Fifteen Mutants of an Antibody Fv Against a Bacterial L7Ae-Family Protein

The target was a ribosomal L7Ae/L30e/S12e/Gadd45 family protein from Alicyclobacillus sp. SO9.

Target sequence: MIGLARKAGKVSVGSTASFAAVTNRSANAGLLAVDAGGNTSKKFRDKCAFYNIPLLEVFSKEELGRACGRNEATLVTVNDPGFAAKLIEYSGEN

Starting antibody Fv, heavy chain (HC) and light chain (LC), each numbered straight along its chain: VH: QVQLQESGPGLVKPSETLSLTCTVSGYSIRDIAHLGWIRQPPGKGLEWIGSILFFDFLLYNPSLKTRVTISVDTSKNQFSLKLSSVTAADTAVYYCARARLTLNLRTYRLRLTIDIWGQGTMVTVSS VL: QSALTQPPSASGSPGQSVTISCTGTSSDVDRLYPVSWYQQHPGKAPKLMIYEDSKRPSGVPDRFSGSKSGNTASLTVSGLQAEDEADYYCSSRSRNSPFVFGGGTKLTVL

Predicted complex (target, then binder):
């Protein structure tokens, strides 16, 4: 029950909000559904890479939706430096 | 480094609940991105059962979802599996495993890879 | 329901190269997600050999290499040695599961 949304505290959910959060530099990390459409996936990956935003590609639309209190979500950003730092720490292996 | 050790009864009766515990040492469970359970019936391949990601987000194999419960006890640094209503088909070696996030520095993409396995514990379902 | 298809067996003589394939057979994907390869000796836990299609973890010999093209991933073992005789599993994501495994390939060193 307690999931990603509670840990995140500050998220942008959905395509419009997530792209805006990346381009206005409020996003600290991105989440892209593994089953997102090809055009959407490419655009978001390109934006996150350009803005040096780590991009997590682990969850399906249904899983991301559940974490955010929705039926599904394709794009999410985490606008919280502490949570994003934790993701990077996990990736550092130790 | 991180070590994972499975424990629990090696024999379970049909229709009962299989209960296993994975004890994590060398690392706090709170600092592990993903812990999961995988099983292997004798002489057969590997099947993912379920995982907890990013501390408390639960995922289950759709074919087992109605029978699987995964839980974490952070005070004991333990990660547990319950599989209800077992049959002989649930006889297998059960592994706990850690996945880590890997960051591609060119694309900034984070992916999950299972990189550490426990030694495994055999569970037999028999009368 | 997603499946990864591997040949059930492969073989080679010492010093030769052997390639094991892993092909996505599910209608869920038109290309494989990143692929990992695991080696399993009898009675032992699997060991990670390749991740993200072609990367080797520290401690894995460079005679193990991986590649992926379209819907097929490949593990190549060059300079085959007796200790390479084991079961090999590919793993990837499906739409519905973060981890799915191929059926495994038994590699025999002749």
């Amino acid at each position: 029950m307690i999931g990603l949304a509670r840990k995140a505290g500050k998220v942008s959910v959905g395509s419009t909000a997530s792209f805006a959060a990346v381009t206005n530099r409020s996003a600290n990390a991105g989440l892209l559904a593994v089953d997102a459409g090809g055009n959407t996936s490419k655009k978001f990956r390109d934006k996150c890479a350009f803005y040096n935003i780590p991009l997590l590609e682990v969850f399906s639309k249904e899983e991301l939706g559940r974490a955010c209190g929705r039926n599904e979500a394709t794009l999410v950003t985490v606008n919280d430096p502490g949570f994003a730092a934790k993701l990077i720490e996990y990736s550092g292996e130790n | 480094q991180v070590q994972l050790q499975e424990s629990g009864p090696g024999l379970v009766k049909p229709s009962e609940t299989l209960s296993l515990t994975c004890t994590v040492s060398g690392y706090s469970i709170r600092d592990i991105a993903h812990l999961g359970w995988i099983r292997q019936p004798p002489g057969k391949g590997l099947e993912w059962i379920g995982s907890i990601l990013f501390f408390d987000f639960l995922l289950y194999n759709p074919s087992l979802k109605t029978r699987v419960t995964i839980s974490v006890d952070t005070s004991k640094n333990q990660f547990s599996l319950k599989l209800s209503s077992v049959t002989a088909a649930d006889t297998a070696v059960y592994y706990c495993a850690r996945a880590r996030l890997t960051l591609n520095l060119r694309t900034y993409r984070l992916r999950l890879t299972i990189d550490i396995w426990g030694q495994g514990t055999m569970v037999t379902v028999s009368s | 329901q997603s499946a990864l298809t591997q040949p059930p067996s492969a073989s080679g003589s010492p010093g030769q190269s052997v390639t094991i394939s892993c092909t996505g057979t599910s209608s869920d994907v038109d290309r494989l997600y990143p692929v990992s390869w695991y080696q399993q000796h009898p009675g032992k836990a699997p060991k990670l050999m390749i991740y993200e299609d072609s990367k080797r973890p520290s401690g894995v010999p460079d005679r193990f290499s991986g590649s992926k093209s379209g819907n097929t991933a490949s593990l190549t073992v060059s300079g085959l040695q007796a200790e390479d005789e084991a079961d090999y599993y590919c793993s990837s994501r499906s739409r519905n599961s973060p981890f799915v495994f191929g059926g495994g390939t038994k590699l025999t060193v002749l």

Every verdict on binding here came from a computed score of the interface, and the structures were modelled too; nothing was measured.

1. The first mutant carried three substitutions: glutamate in place of HC Tyr27, lysine in place of HC Phe54, and phenylalanine in place of LC Arg93. Tyr27, in CDR-H1, had packed on target Asn94. Phe54, in CDR-H2, had sat among target Leu56, Phe59, Leu87 and Tyr90. Arg93, in CDR-L3, had paired with target Glu63, and its side chain had hydrogen-bonded to the backbone of Val58. The calculation strongly disfavored the mutant against the starting design, which stayed the running best. The model could not place it with confidence, so there were no new contacts to read. One likely factor was lysine's charge in a largely apolar, aromatic patch.

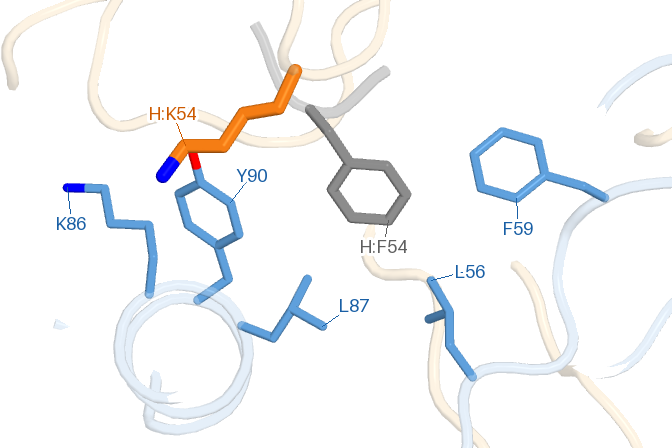
Lysine in place of HC Phe54, laid onto the earlier design's pose, with the old side chain gray, the new one orange, and target Leu56, Phe59, Lys86, Leu87 and Tyr90 blue. Each close-up shows one of several predicted models, with close polar atoms joined by dashes; the text follows the consensus of the predictions, so the two can differ.

2. Next came valine in place of HC Arg30, methionine in place of HC Ala33, and histidine in place of HC Phe54. Arg30 had reached target Tyr90 through a backbone hydrogen bond, and Ala33 had packed on that same tyrosine. Phe54 still held its four-residue patch. This mutant, too, was predicted to bind far worse than the running best, and it was dropped. Again no trustworthy pose emerged. Histidine is more polar than phenylalanine, which may have suited the patch poorly, but the three changes cannot be separated.

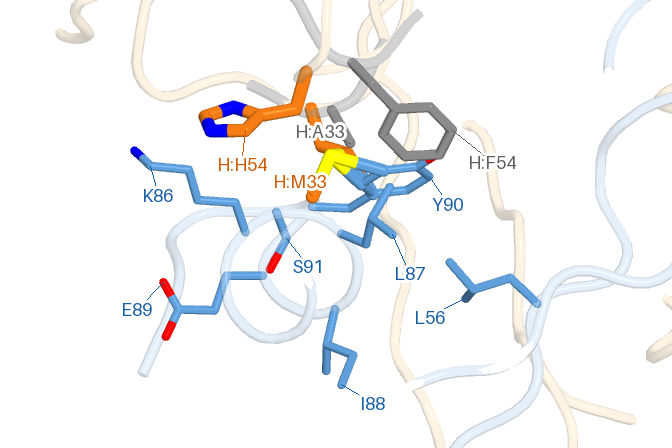
Histidine in place of HC Phe54 and methionine in place of HC Ala33, near target Leu56, Lys86, Leu87, Ile88, Glu89, Tyr90 and Ser91.

3. The third mutant put asparagine in place of HC Asp31, histidine in place of HC Phe55, and glutamate in place of HC Asp56. Asp31 had lain close to target Glu89, acid near acid. Phe55 had made no lasting contact, and Asp56 had packed on target Ile2. The mutant was favored by the calculation and became the running best. Glu56 now packed on target Met1, while Asn31 and His55 made no lasting contact. The whole pose shifted: HC Leu103 and Leu110 gained target Pro54, but HC Phe57 lost Glu63 and Arg66. Relief of the like charges at position 31 may have helped.

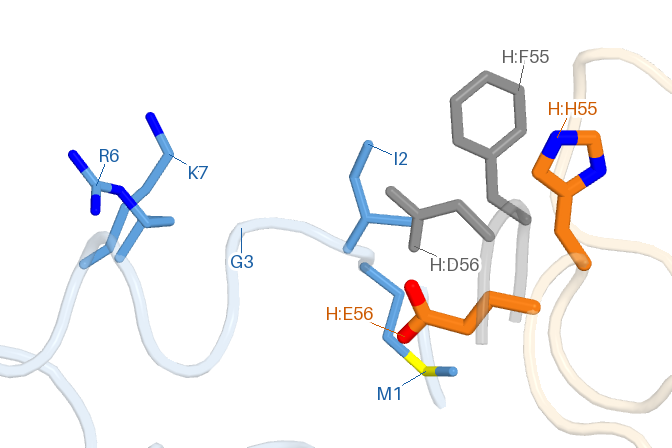
Glutamate in place of HC Asp56 and histidine in place of HC Phe55, near target Met1, Ile2, Gly3, Arg6 and Lys7.

4. Here tryptophan stood in place of HC Tyr108, lysine in place of LC Arg95, and leucine in place of LC Pro98. Tyr108, in CDR-H3, had packed on target Asn52, Ile53 and Pro54 and shared a backbone-to-backbone hydrogen bond with Leu55. Arg95 had only grazed Val34 and Asp35; Pro98 had touched nothing steadily. The mutant was predicted to bind better, and it was carried forward. Trp108 kept every contact of the tyrosine. Lys95 grazed Asp35 and Ser60, and Leu98 grazed Val58. Elsewhere some packing was gained and some lost, so the contacts do not clearly explain the improvement.

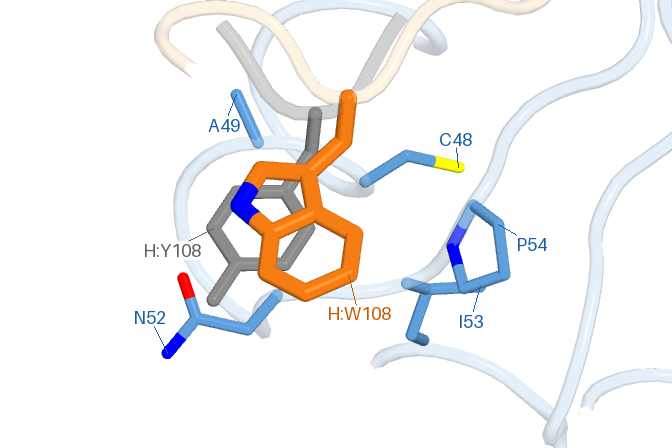
Tryptophan in place of HC Tyr108, near target Cys48, Ala49, Asn52, Ile53 and Pro54.

5. This mutant had aspartate in place of HC Tyr27, phenylalanine in place of HC Arg98, and asparagine in place of HC Leu101. In the running best, Tyr27 packed on target Glu93, Arg98 brushed Glu93 and Asn94, and Leu101 packed on Leu56 and Tyr90. The prediction was far worse binding, and the running best stood. Asp27 and Phe98 held no steady contact. Asn101 gained hydrogen bonds to Leu87, Ser91 and Gly92 but gave up its packing on Leu56 and Tyr90. A polar side chain probably served that apolar contact badly, though it had company.

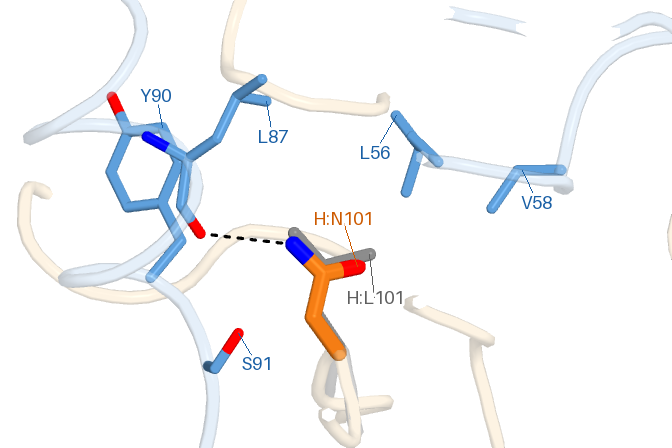
Asparagine in place of HC Leu101, near target Leu56, Val58, Leu87, Tyr90 and Ser91.

6. The substitutions were isoleucine in place of HC Phe54, asparagine in place of HC Arg100, and glutamine in place of HC Arg109. Phe54 still packed on Leu56, Phe59, Leu87 and Tyr90. The side chain of Arg100 hydrogen-bonded to the backbone of target Ser91. Arg109 formed a salt bridge with Glu57, despite lying near the like-charged Arg45. Against the running best, this mutant was heavily disfavored and went no further. Its pose was unreliable. Neutral glutamine cannot replace the salt bridge, which may be part of the loss.

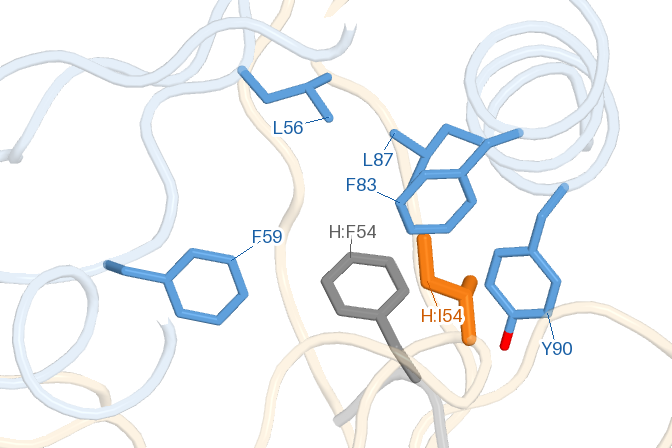
Isoleucine in place of HC Phe54, near target Leu56, Phe59, Phe83, Leu87 and Tyr90.

7. Four substitutions came together: alanine in place of HC Phe54, proline in place of HC Leu59, glycine in place of HC Arg109, and leucine in place of LC Arg93. Leu59 had packed on target Glu63. The other three held the aromatic patch, the Glu57 salt bridge and the Glu63 salt bridge, respectively. The mutant was predicted to bind far worse, leaving the running best in place. No confident placement was obtained. Two arginines facing target acids were gone at once, a plausible cause, but not one this mutant could isolate.

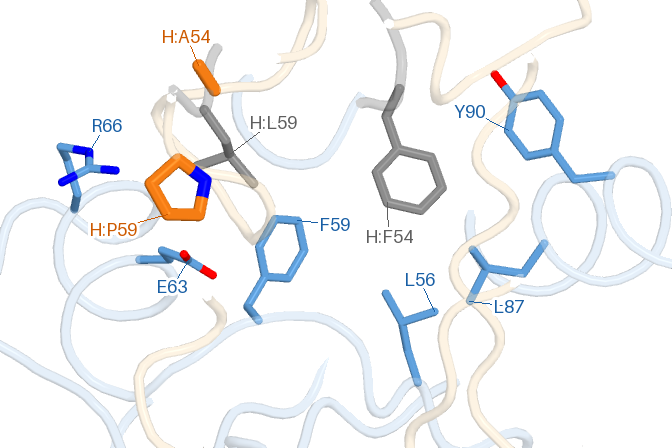
Alanine in place of HC Phe54 and proline in place of HC Leu59, laid onto the earlier design's pose, near target Leu56, Phe59, Glu63, Arg66, Leu87 and Tyr90.

8. Now phenylalanine replaced HC His34, glutamate replaced both HC Leu105 and HC Arg106, and asparagine took the place of LC Tyr33. The three heavy-chain residues had made no steady contact; Tyr33, in CDR-L1, had packed on target Val34. The calculation favored this mutant, and it became the running best. Phe34 now packed on target Val58, whereas Asn33 lost Val34 and the two glutamates touched nothing steadily. The new apolar contact at Val58 is the likeliest visible reason.

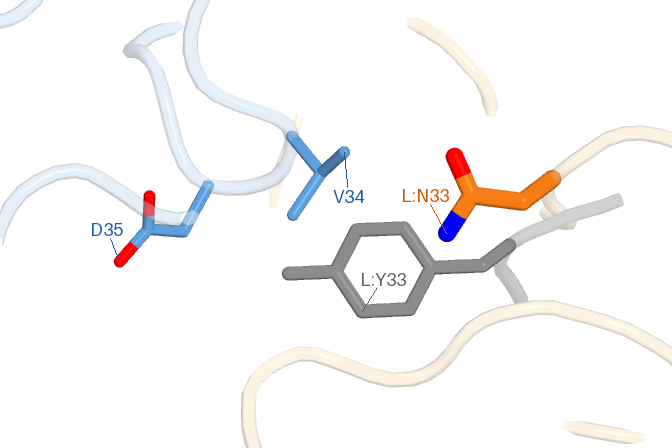
Asparagine in place of LC Tyr33, near target Val34 and Asp35.

9. The ninth mutant had tyrosine in place of HC Leu101, leucine in place of HC Thr107, and glycine in place of LC Leu98. Leu101 now packed on target Leu56, Leu87, Tyr90 and Ser91. Thr107 only skimmed Ala49, and Leu98 only skimmed Val58. Binding was predicted to be far worse, and the running best was kept. The model gave no dependable pose. Tyrosine is bulkier than leucine and carries a hydroxyl, so it may have fitted this contact poorly.

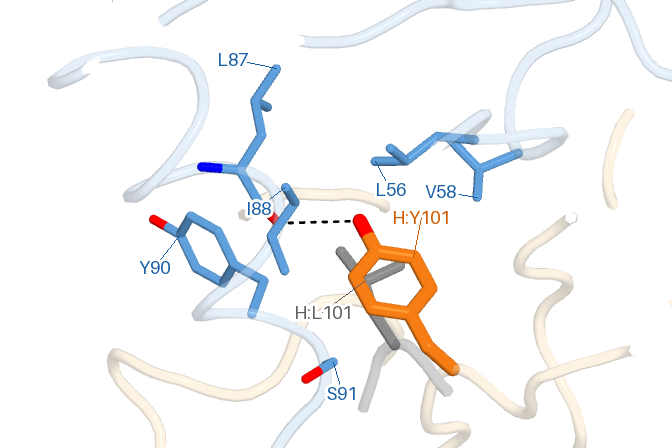
Tyrosine in place of HC Leu101, near target Leu56, Val58, Leu87, Ile88, Tyr90 and Ser91.

10. Proline took the place of HC Phe34, isoleucine that of HC Arg98, and aspartate that of LC Ser94. Phe34 had packed on target Val58, and the side chain of Arg98 had hydrogen-bonded to the backbone of Asn94. Ser94 had no steady contact. The mutant was disfavored by the calculation, plainly but not drastically, and was not carried forward. None of the three new residues held a steady contact. Isoleucine cannot make a side-chain hydrogen bond, so the loss at Asn94 fits, as does the loss at Val58.

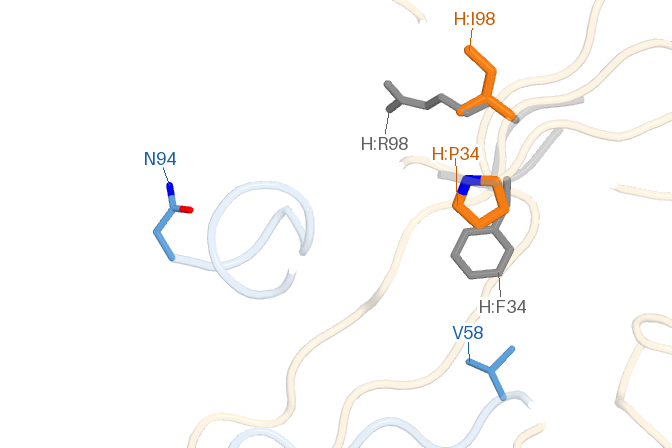
Proline in place of HC Phe34 and isoleucine in place of HC Arg98, near target Val58 and Asn94.

11. This one combined isoleucine in place of HC Asn31, tryptophan in place of HC Arg109, and serine in place of LC Val29. Asn31 had lightly met target Lys86 and Tyr90, Arg109 had kept its salt bridge with Glu57, and Val29 had touched nothing steadily. The mutant was predicted to bind far worse than the running best, which remained. Trp109 packed on Arg45 and Leu55 but had no charge to offer Glu57. HC Arg111 picked up that salt bridge instead, so the lost charge at 109 is at best a partial explanation.

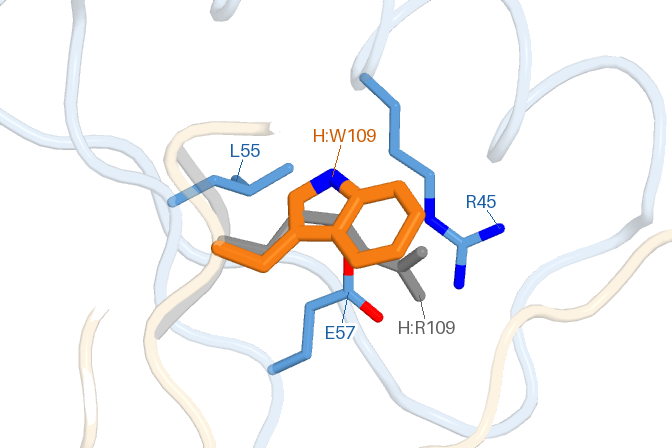
Tryptophan in place of HC Arg109, near target Arg45, Leu55 and Glu57.

12. Tyrosine in place of HC His55, asparagine in place of HC Arg100, and glutamine in place of HC Leu101 made up the next mutant. His55 had grazed target Tyr90. Arg100 had bonded to the Ser91 backbone and packed on Glu93, and Leu101 had packed on Leu56, Leu87, Tyr90 and Ser91. The calculation disfavored it by a wide margin, and the running best held. Asn100 merely brushed Tyr90 and Asn94. Gln101 hydrogen-bonded to the Leu87 backbone but lost all the leucine's packing, a likely cost of its polarity.

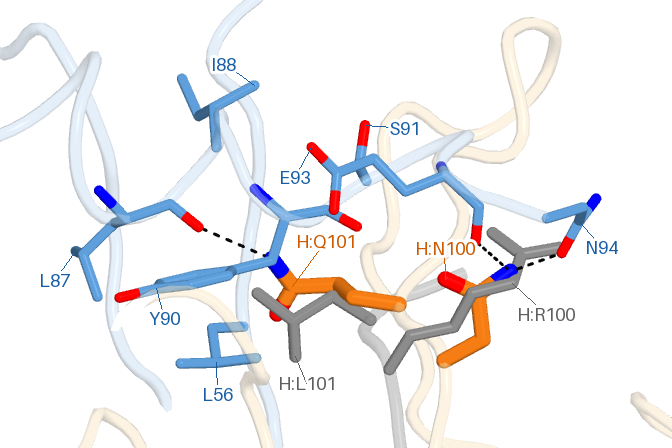
Glutamine in place of HC Leu101 and asparagine in place of HC Arg100, near target Leu56, Leu87, Ile88, Tyr90, Ser91, Glu93 and Asn94.

13. The substitutions were isoleucine in place of HC Leu53, aspartate in place of HC Glu56, and tyrosine in place of HC Trp108. Leu53 had packed on target Phe59, the Glu56 side chain had hydrogen-bonded to the Met1 backbone, and Trp108 had packed on Ala49, Asn52, Ile53 and Pro54. The predicted binding was about the same, and the running best was retained. Ile53 kept Phe59, Asp56 only skimmed Met1, Ile2 and Gly3, and Tyr108 lost just Ala49. These were conservative swaps in size and charge, which probably explains the small effect.

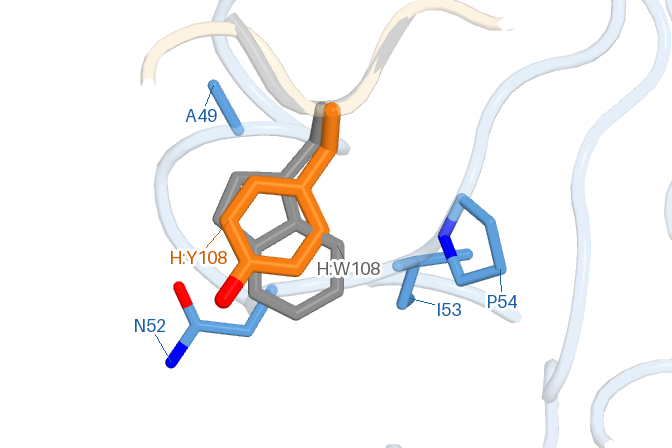
Tyrosine in place of HC Trp108, near target Ala49, Asn52, Ile53 and Pro54.

14. Lysine stood in place of HC Arg100, tyrosine in place of HC Trp108, and tyrosine in place of HC Leu110. Leu110 had packed on target Leu56 and Leu87 and shared backbone hydrogen bonds with Leu55 and Glu57. The mutant was predicted to bind worse, and the running best did not change. Tyr110 kept those backbone bonds and packed on Pro54, Leu56, Ile88 and Ser91. Tyr108 kept Asn52 but lost the neighboring packing. Lys100 retained the positive charge yet lost Ser91 and Glu93, so charge alone was apparently not enough there.

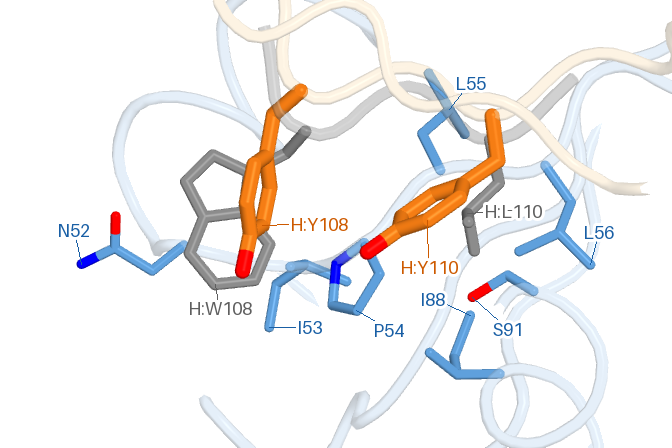
Tyrosine in place of HC Leu110 and tyrosine in place of HC Trp108, near target Asn52, Ile53, Pro54, Leu55, Leu56, Ile88 and Ser91.

15. This mutant placed phenylalanine in place of HC Ala33, arginine in place of HC Leu59, asparagine in place of HC Leu103, and tyrosine in place of HC Arg109. Ala33 had packed on target Tyr90, Leu59 on Glu63, and Leu103 had lightly met Ile88 and Ser91. Arg109 had bridged to Glu57. Far worse binding was predicted, and the running best survived. The pose shifted. Phe33 moved to Lys86 and Leu87, Arg59 gained a salt bridge with Glu63, and Tyr109 packed on Arg45 and Leu55. The lost charge pairing with Glu57 may have mattered, but four changes were tangled together.

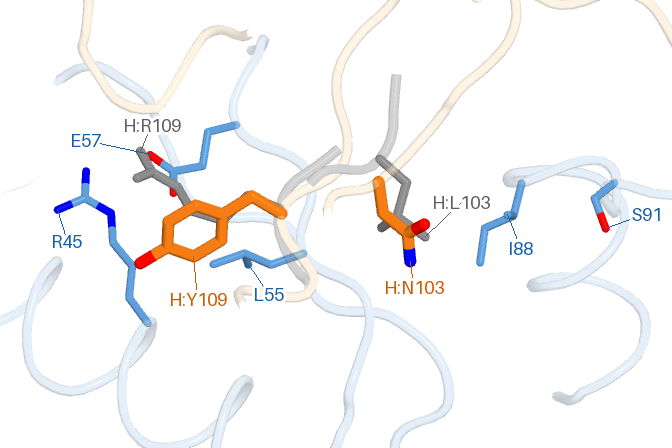
Tyrosine in place of HC Arg109 and asparagine in place of HC Leu103, near target Arg45, Leu55, Glu57, Ile88 and Ser91.

The eighth mutant therefore finished as the overall best, predicted to bind far better than the starting design.

Final sequence: VH: QVQLQESGPGLVKPSETLSLTCTVSGYSIRNIAFLGWIRQPPGKGLEWIGSILFHEFLLYNPSLKTRVTISVDTSKNQFSLKLSSVTAADTAVYYCARARLTLNEETWRLRLTIDIWGQGTMVTVSS VL: QSALTQPPSASGSPGQSVTISCTGTSSDVDRLNPVSWYQQHPGKAPKLMIYEDSKRPSGVPDRFSGSKSGNTASLTVSGLQAEDEADYYCSSRSKNSLFVFGGGTKLTVL

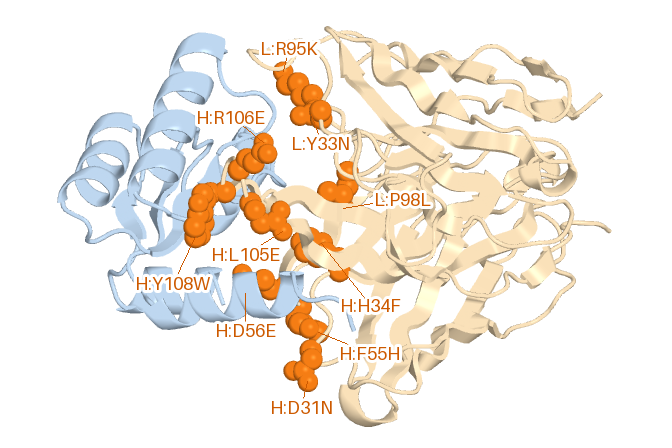
The whole final complex, with the target pale blue, the binder pale orange, and the side chains that differ from the start shown as orange spheres.

So what did the predictions favor for this target? Substitutions always came in groups, so these lessons are tendencies. HC Phe54 filled the patch of Leu56, Phe59, Leu87 and Tyr90, and every mutant replacing it, with lysine, histidine, isoleucine or alanine, fared far worse. HC Leu101 looked similar: asparagine, tyrosine and glutamine all appeared in strongly disfavored mutants, so an apolar leucine is the safer choice. HC position 34 favored phenylalanine against Val58.

Arginine suited the acidic and polar parts of the surface. HC Arg109 faced Glu57, LC Arg93 faced Glu63, and HC Arg98 and Arg100 reached the backbone of Asn94 and Ser91. No mutant that replaced any of them was favored, even when lysine kept the charge at 100. HC position 108 accepted tryptophan or tyrosine beside Asn52, Ile53 and Pro54, and position 56 accepted either acid near Met1.

What to avoid, then, is polar or charged side chains in the Phe54 patch, neutral ones opposite Glu57 and Glu63, and, more tentatively, acids at HC position 27 near Glu93 or larger residues at HC Ala33.